Substitutions in a nanobody designed against a GCN5-related N-acetyltransferase

The target is a GCN5-related N-acetyltransferase (PatB, malY) from Nitrososphaerota.

Target sequence: MKIKQISFLDKDFSNIRDIRKIVFADEMGIPEHELFDKFDQESDHFIFVEQNNVIGSVRIRQVEDCIKLERMAIYEEFRWKNFGYDAISQIINYYKNKSFTKIILDSIYDIRNFYKKCGFVEVGKIFDRVNLPHIRMELSF

Starting nanobody, numbered sequentially along the chain: QLQLVESGGGLVQAGGSMRLSCAASRNIKYYTMGWHRQAPGKQRELVAKILGSRPTYADSVKGRFTISRDNTKNTVYLQMNSLKVEDTAVYYCAAVFNMIDFSYWGQGTQVTVSS

In silico complex, binder last:
């Protein structure tokens, strides 16, 4: 499995729109108007590719001297195969030589152990977003 | 941390039926629930999974096994009919949170099908 950077203006960004609609709206019940925001235009976007199939995506947004990992999603038929860990590992490697101090993210609390496996640590207290508990997590470069 | 506890396994004659249950320690609404099995000397393989109300089955069990879930009881079931000796394995309940590739596993329950 390989990560591939694409721009918001690329025709292939439609792959990211499809992934977010299926995973966040259809499966998770998140309202469609919350899937996309103005930060999409200024962020780095990656698709995950396995044997010529687009299987997932993530958004990476610069926040001061950090990068923020957002909108991580993998298609259901490609879960169960450790591709999520592989994708995060490649993202970490891509940015560690780019003069950022940390990767940060807001994890749904139930999946915080996925990011702990990737080397992230919990920071602060649990908070609510989209009716789900979340926690901030960080990984220092 | 999501904990999964399987029950319902045991010894059954070929052609018989058995129902496995998996109790989850928390709400399973946002999880794809599944059953995997591992026969002696074999790799663990997917048997069935259910996303929302949509099941998917391995070819070897289609038409014989039925996965279902009751989100109000945080429980998933595997109804196994027309059992074969080849279905003998340890059966594991698994859960994957929708969105990402991270799974929780139960300890497993033995199913033994005798001829």
């Amino acid at each position: 499995m390989k990560i591939k950077q694409i721009s918001f203006l690329d025709k292939d960004f439609s792959n990211i729109r499809d992934i977010r609609k299926i995973v966040f709206a259809d499966e998770m019940g998140i309202p469609e108007h919350e899937l996309f925001d103005k930060f999409d235009q200024e962020s780095d976007h990656f698709i995950f590719v396995e044997q010529n199939n687009v299987i997932g995506s993530v958004r990476i947004r610069q926040v001061e001297d950090c990068i923020k990992l957002e909108r991580m999603a993998i298609y259901e038929e490609f879960r169960w195969k450790n591709f999520g860990y592989d994708a995060i590992s490649q993202i970490i490697n891509y940015y560690k030589n780019k003069s950022f101090t940390k990767i940060i993210l807001d994890s749904i609390y139930d999946i915080r152990n996925f990011y702990k496996k990737c080397g992230f640590v919990e920071v602060g207290k649990i908070f609510d977003r989209v009716n789900l508990p979340h926690i901030r997590m960080e990984l220092s470069f | 941390q999501l904990q999964l506890v399987e029950s319902g396994g045991g010894l059954v004659q070929a052609g018989g039926s058995m129902r496995l249950s998996c109790a989850a320690s928390r709400n399973i609404k946002y999880y794809t629930m599944g059953w995997h099995r591992q026969a002696p000397g074999k790799q663990r393989e997917l048997v069935a999974k259910i996303l929302g109300s949509r099941p998917t089955y391995a070819d070897s069990v289609k038409g014989r096994f039925t996965i279902s879930r009751d989100n109000t009881k945080n429980t998933v079931y595997l109804q196994m009919n027309s059992l074969k000796v080849e279905d003998t394995a340890v059966y594991y309940c698994a859960a994957v949170f929708n969105m990402i590739d991270f799974s929780y596993w139960g300890q497993g329950t033995q199913v033994t099908v005798s001829s």

All structures and effects on binding described here, however plausible, are computed predictions and have not been measured.

Design 1. The starting nanobody serves as the template, the best design so far, and receives p.Gly52Asn in CDR2, where glycine has no stable contact with the target. The substitution is expected to help, and it is carried forward. Asn52 only grazes target Asp26 and Glu27. A small polar amide may suit this acidic stretch of helix, although such light contact is a weak explanation.

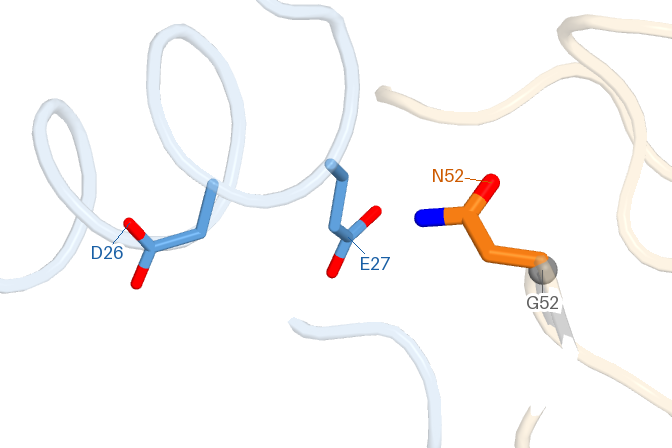
The p.Gly52Asn site, with the old residue in gray, the new one in orange and target Asp26 and Glu27 in blue. These views use one predicted model apiece and draw its polar contacts as dashes; the text counts only contacts that most of the models share.

Design 2. In CDR1, p.Tyr31Arg replaces a tyrosine that hydrogen-bonds to Asp110 in a target loop. This is expected to hurt severely, so the template keeps Tyr31. The binder cannot be placed reliably, leaving its contacts unknown. The aromatic ring may matter more here than a charge complementary to Asp110.

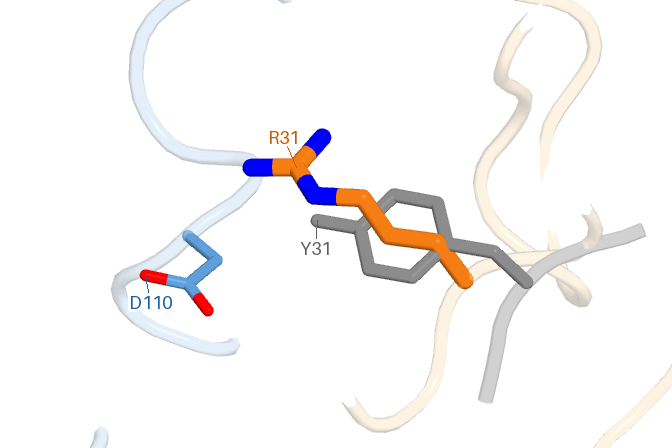
Binder p.Tyr31Arg with target Asp110.

Design 3. Binder Leu51 in CDR2 rests against target Glu27 and Glu76, and p.Leu51Lys makes it longer and positively charged. Lysine is expected to hurt a great deal and is not retained. No dependable model of the complex emerges. Leucine possibly supplies compact packing against the glutamates' carbon chains that a flexible, charged residue cannot replace.

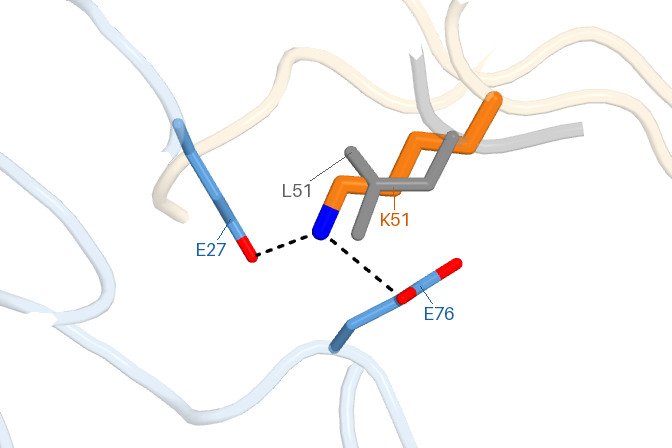
Binder p.Leu51Lys with target Glu27 and Glu76.

Design 4. The substitution p.Phe102Trp enlarges a CDR3 ring that lies against Asn113 and Phe114 in a target helix. It is expected to hurt substantially, and the template stands. Trp102 touches the same residues, so the contacts do not explain the loss. The bulkier indole may fit this surface poorly.

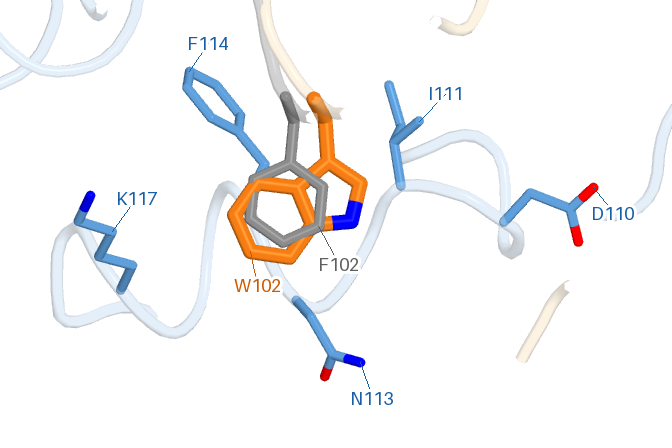
Binder p.Phe102Trp with target Asp110, Ile111, Asn113, Phe114 and Lys117.

Design 5. In CDR3, p.Met99Leu alters a residue that nestles among target Val23, Phe24, Met28 and Ile108 and forms a backbone-to-backbone hydrogen bond with Ile74. Little difference is expected, and Met99 stays. Leu99 preserves the hydrogen bond but packs against Phe24 alone. That bond and a modest aliphatic side chain may supply most of what the position needs.

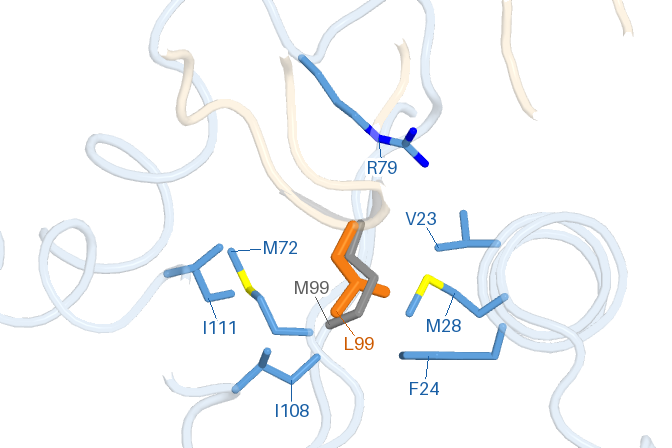
Binder p.Met99Leu among target residues including Val23, Phe24, Met28 and Ile108.

Design 6. Binder Tyr30 in CDR1, which leans on target Met28 and Leu132, is shortened by p.Tyr30Asn. The change is expected neither to help nor to hurt and is left out. Asn30 makes only faint contact with those residues, while binder Met99 gains packing against target Ile111. Either the ring contributes little or the added packing offsets its loss.

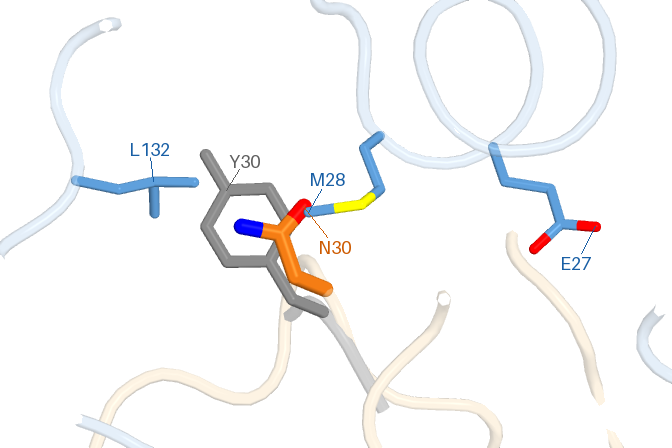
Binder p.Tyr30Asn with target Glu27, Met28 and Leu132.

Design 7. This design combines p.Ser53Gly in CDR2 with p.Met99Phe in CDR3. Ser53 has no consistent target partner, whereas Met99 contacts target Val23, Phe24, Met28 and Ile108 and bonds to the Ile74 backbone. Together they are expected to hurt badly, and neither is kept. The modelled arrangement is too uncertain to interpret. A rigid ring could crowd the hydrophobic site, or glycine could loosen CDR2, but the effects cannot be separated.

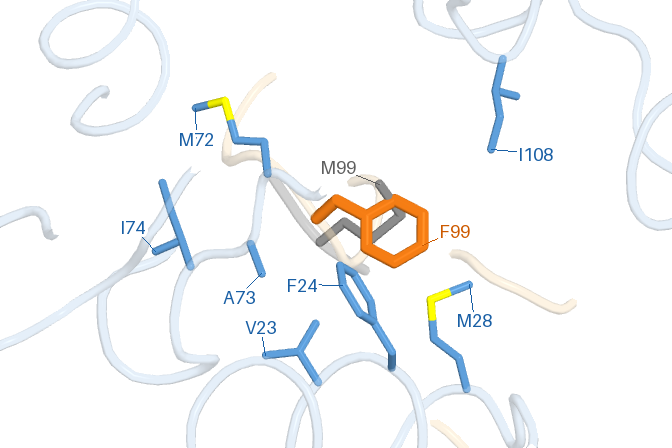
Binder p.Met99Phe among target residues including Val23, Phe24, Met28, Ile74 and Ile108.

Design 8. With p.Tyr31Trp, a larger aromatic replaces the CDR1 tyrosine that hydrogen-bonds to target Asp110. Tryptophan is expected to help and enters the template. Trp31 merely brushes Asp110, which also loses its packing with binder Phe97 and its backbone hydrogen bond with binder Tyr104. Meanwhile, binder Asn52 gains a hydrogen bond to the target Glu27 backbone, and binder Phe102 reaches target Ile111. The benefit may therefore come from a resettling of the wider interface.

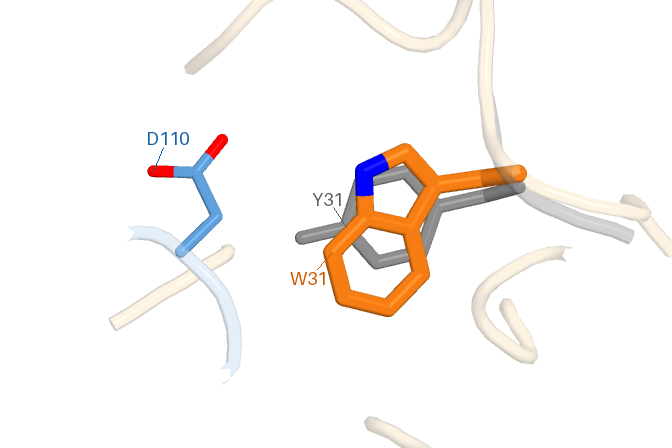
Binder p.Tyr31Trp with target Asp110.

Design 9. Here p.Ser53Asp accompanies p.Phe102Tyr. Ser53 makes no lasting target contact, and Phe102 sits against target Ile111, Asn113 and Phe114. The pair is expected to help, and both are carried forward. Tyr102 keeps the same partners and Asp53 acquires none. Binder Arg54 forms a salt bridge with target Asp26, while binder Arg26 comes near the like-charged target Arg112. The bridge may outweigh that repulsion, but neither substitution can be credited alone.

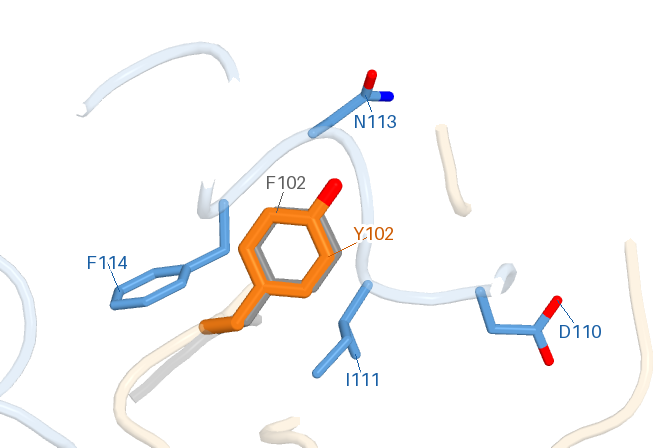
Binder p.Phe102Tyr with target Asp110, Ile111, Asn113 and Phe114.

Design 10. At the base of CDR3, p.Ala95Met lengthens a residue with no persistent target contact. The longer side chain is expected to hurt greatly, so Ala95 remains. With no trustworthy placement of the binder, contacts offer no explanation. Methionine might crowd the nanobody's own structure and displace CDR3.

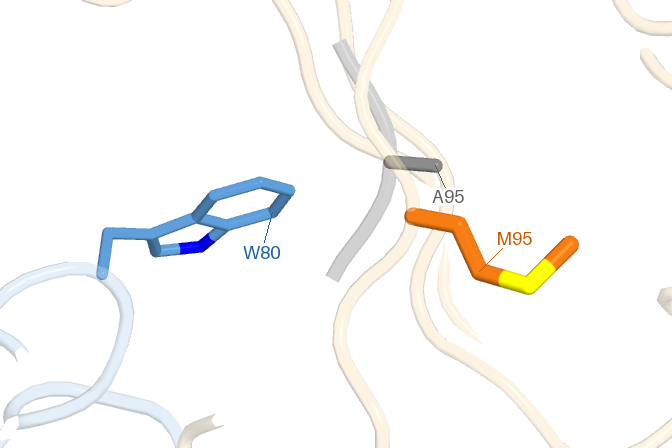
Binder p.Ala95Met with target Trp80.

Design 11. In CDR2, p.Asn52Leu replaces the asparagine that now hydrogen-bonds to the target Glu27 backbone. Leucine is expected to hurt, and the template is unchanged. Leu52 only skims target Asp26 and Glu27. Its side chain is similar in size but cannot hydrogen-bond, which suggests that polarity matters here.

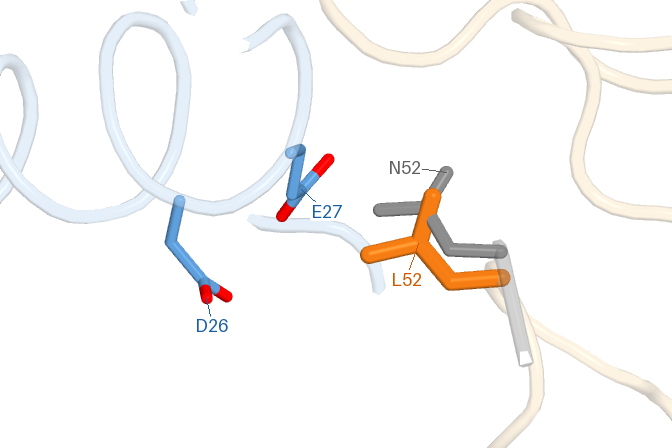
Binder p.Asn52Leu with target Asp26 and Glu27.

Design 12. In CDR3, p.Ser103Tyr puts a ring in place of a serine that does not steadily engage the target. This design becomes the template, as the substitution is expected to help. Tyr103 lies against target Trp80 and hydrogen-bonds to Asn82, while binder Asp101 trades a hydrogen bond to the backbone of target Asn82 for one to that of Tyr85. Tyrosine probably spans a gap that serine cannot, offering both an aromatic surface and a hydroxyl.

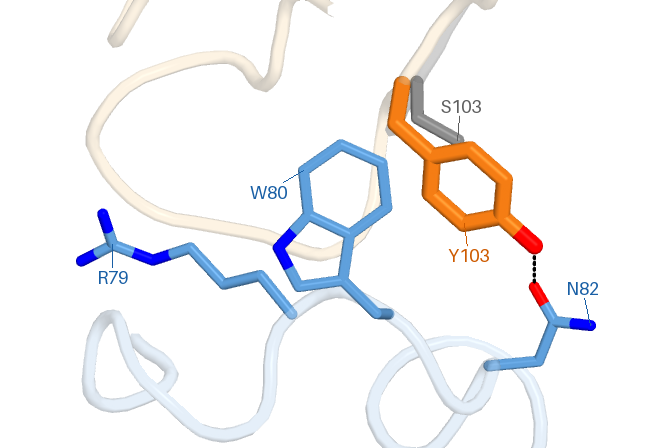
Binder p.Ser103Tyr with target Arg79, Trp80 and Asn82.

Design 13. The substitution p.Leu51Tyr enlarges the CDR2 leucine, which in this template contacts only target Glu27. It is expected to hurt and is dropped. Tyr51 hydrogen-bonds to Glu27 and packs against it and target Glu76. However, binder Asn52 exchanges its hydrogen bond to Glu27 for simple packing, and the salt bridge from binder Arg54 to target Asp26 disappears. The ring seems to gain contacts at its neighbors' expense.

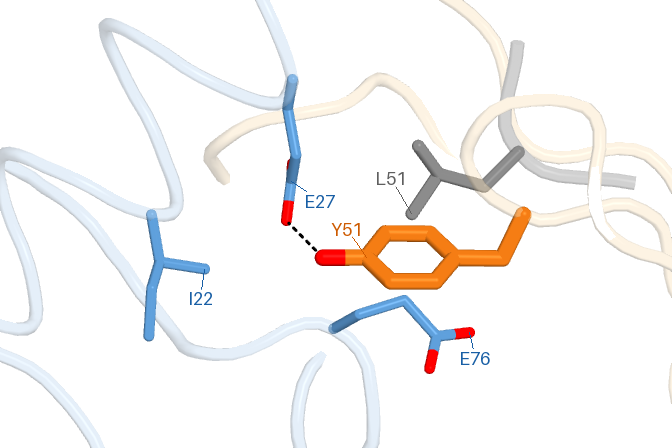
Binder p.Leu51Tyr with target Ile22, Glu27 and Glu76.

Design 14. In CDR3, p.Asp101Gln changes a residue that touches target Arg79, Asn82 and Gly84 and hydrogen-bonds to the backbone of Phe83, Gly84 and Tyr85. Glutamine is expected to hurt sharply, and Asp101 is retained. The new complex cannot be modelled with confidence. A short carboxylate suits a run of backbone NH groups, and a longer, neutral amide probably cannot reproduce that fit.

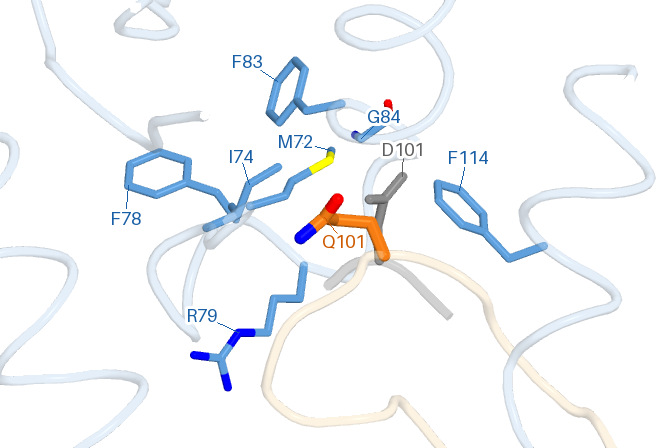
Binder p.Asp101Gln among target residues including Arg79, Phe83 and Gly84.

Design 15. Binder Asn98 in CDR3 abuts target Met28, and p.Asn98Arg gives it a long, basic side chain. Arginine is expected to hurt severely and is not adopted. Arg98 packs against target Glu27 and Met28 and hydrogen-bonds to the Glu27 backbone. Binder Asn52 loses its own bond to that backbone, binder Arg54 loses its bridge to target Asp26, and binder Asp101 switches a backbone partner from target Tyr85 back to Asn82. Arg98 may compete with CDR2 for the same patch.

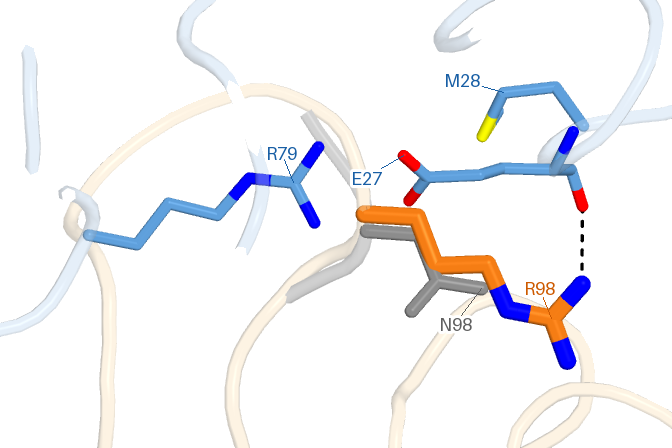
Binder p.Asn98Arg with target Glu27, Met28 and Arg79.

The best overall is design 12, which carries p.Tyr31Trp, p.Gly52Asn, p.Ser53Asp, p.Phe102Tyr and p.Ser103Tyr. Relative to the starting nanobody, these together are expected to help greatly, and the interface is predicted with confidence.

Final sequence: QLQLVESGGGLVQAGGSMRLSCAASRNIKYWTMGWHRQAPGKQRELVAKILNDRPTYADSVKGRFTISRDNTKNTVYLQMNSLKVEDTAVYYCAAVFNMIDYYYWGQGTQVTVSS

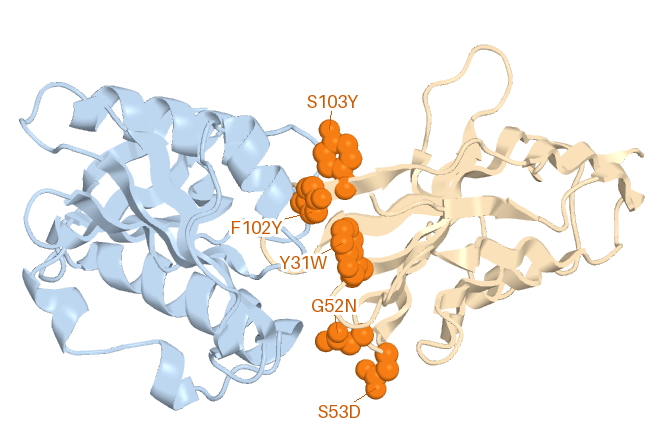
The final complex, with the target in pale blue, the binder in pale orange and the side chains that differ from the start as orange spheres.

For this target, the predictions favor an interface carried mainly by CDR3. Hydrophobic binder residues Phe97, Met99 and Ile100 cover target Val23, Phe24, Met28, Ile108, Ile111 and Phe114, with leucine also tolerated at 99. Aspartate at 101 engages the target backbone from Phe83 to Tyr85. A single aromatic ring suits 102, and tyrosine at 103 joins binder Ala94, Val96 and Trp105 around target Trp80.

In CDR2, the predictions favor leucine at 51 and a hydrogen-bonding asparagine at 52, with binder Lys49 and Arg54 forming salt bridges to target Glu76 and Asp26, respectively. In CDR1, Arg26 pairs with target Asp110, tryptophan is preferred at 31, and the ring at 30 appears dispensable.

The predictions disfavor the basic side chains tried at binder positions 31, 51 and 98, despite nearby target acids, along with leucine at 52 and glutamine at 101. They also weigh against much bulkier residues at 51, 95 and 102, and possibly at 99, where phenylalanine appears only in a pair. New contacts seem worthwhile only when they leave CDR2's bonds to target Asp26 and Glu27 intact.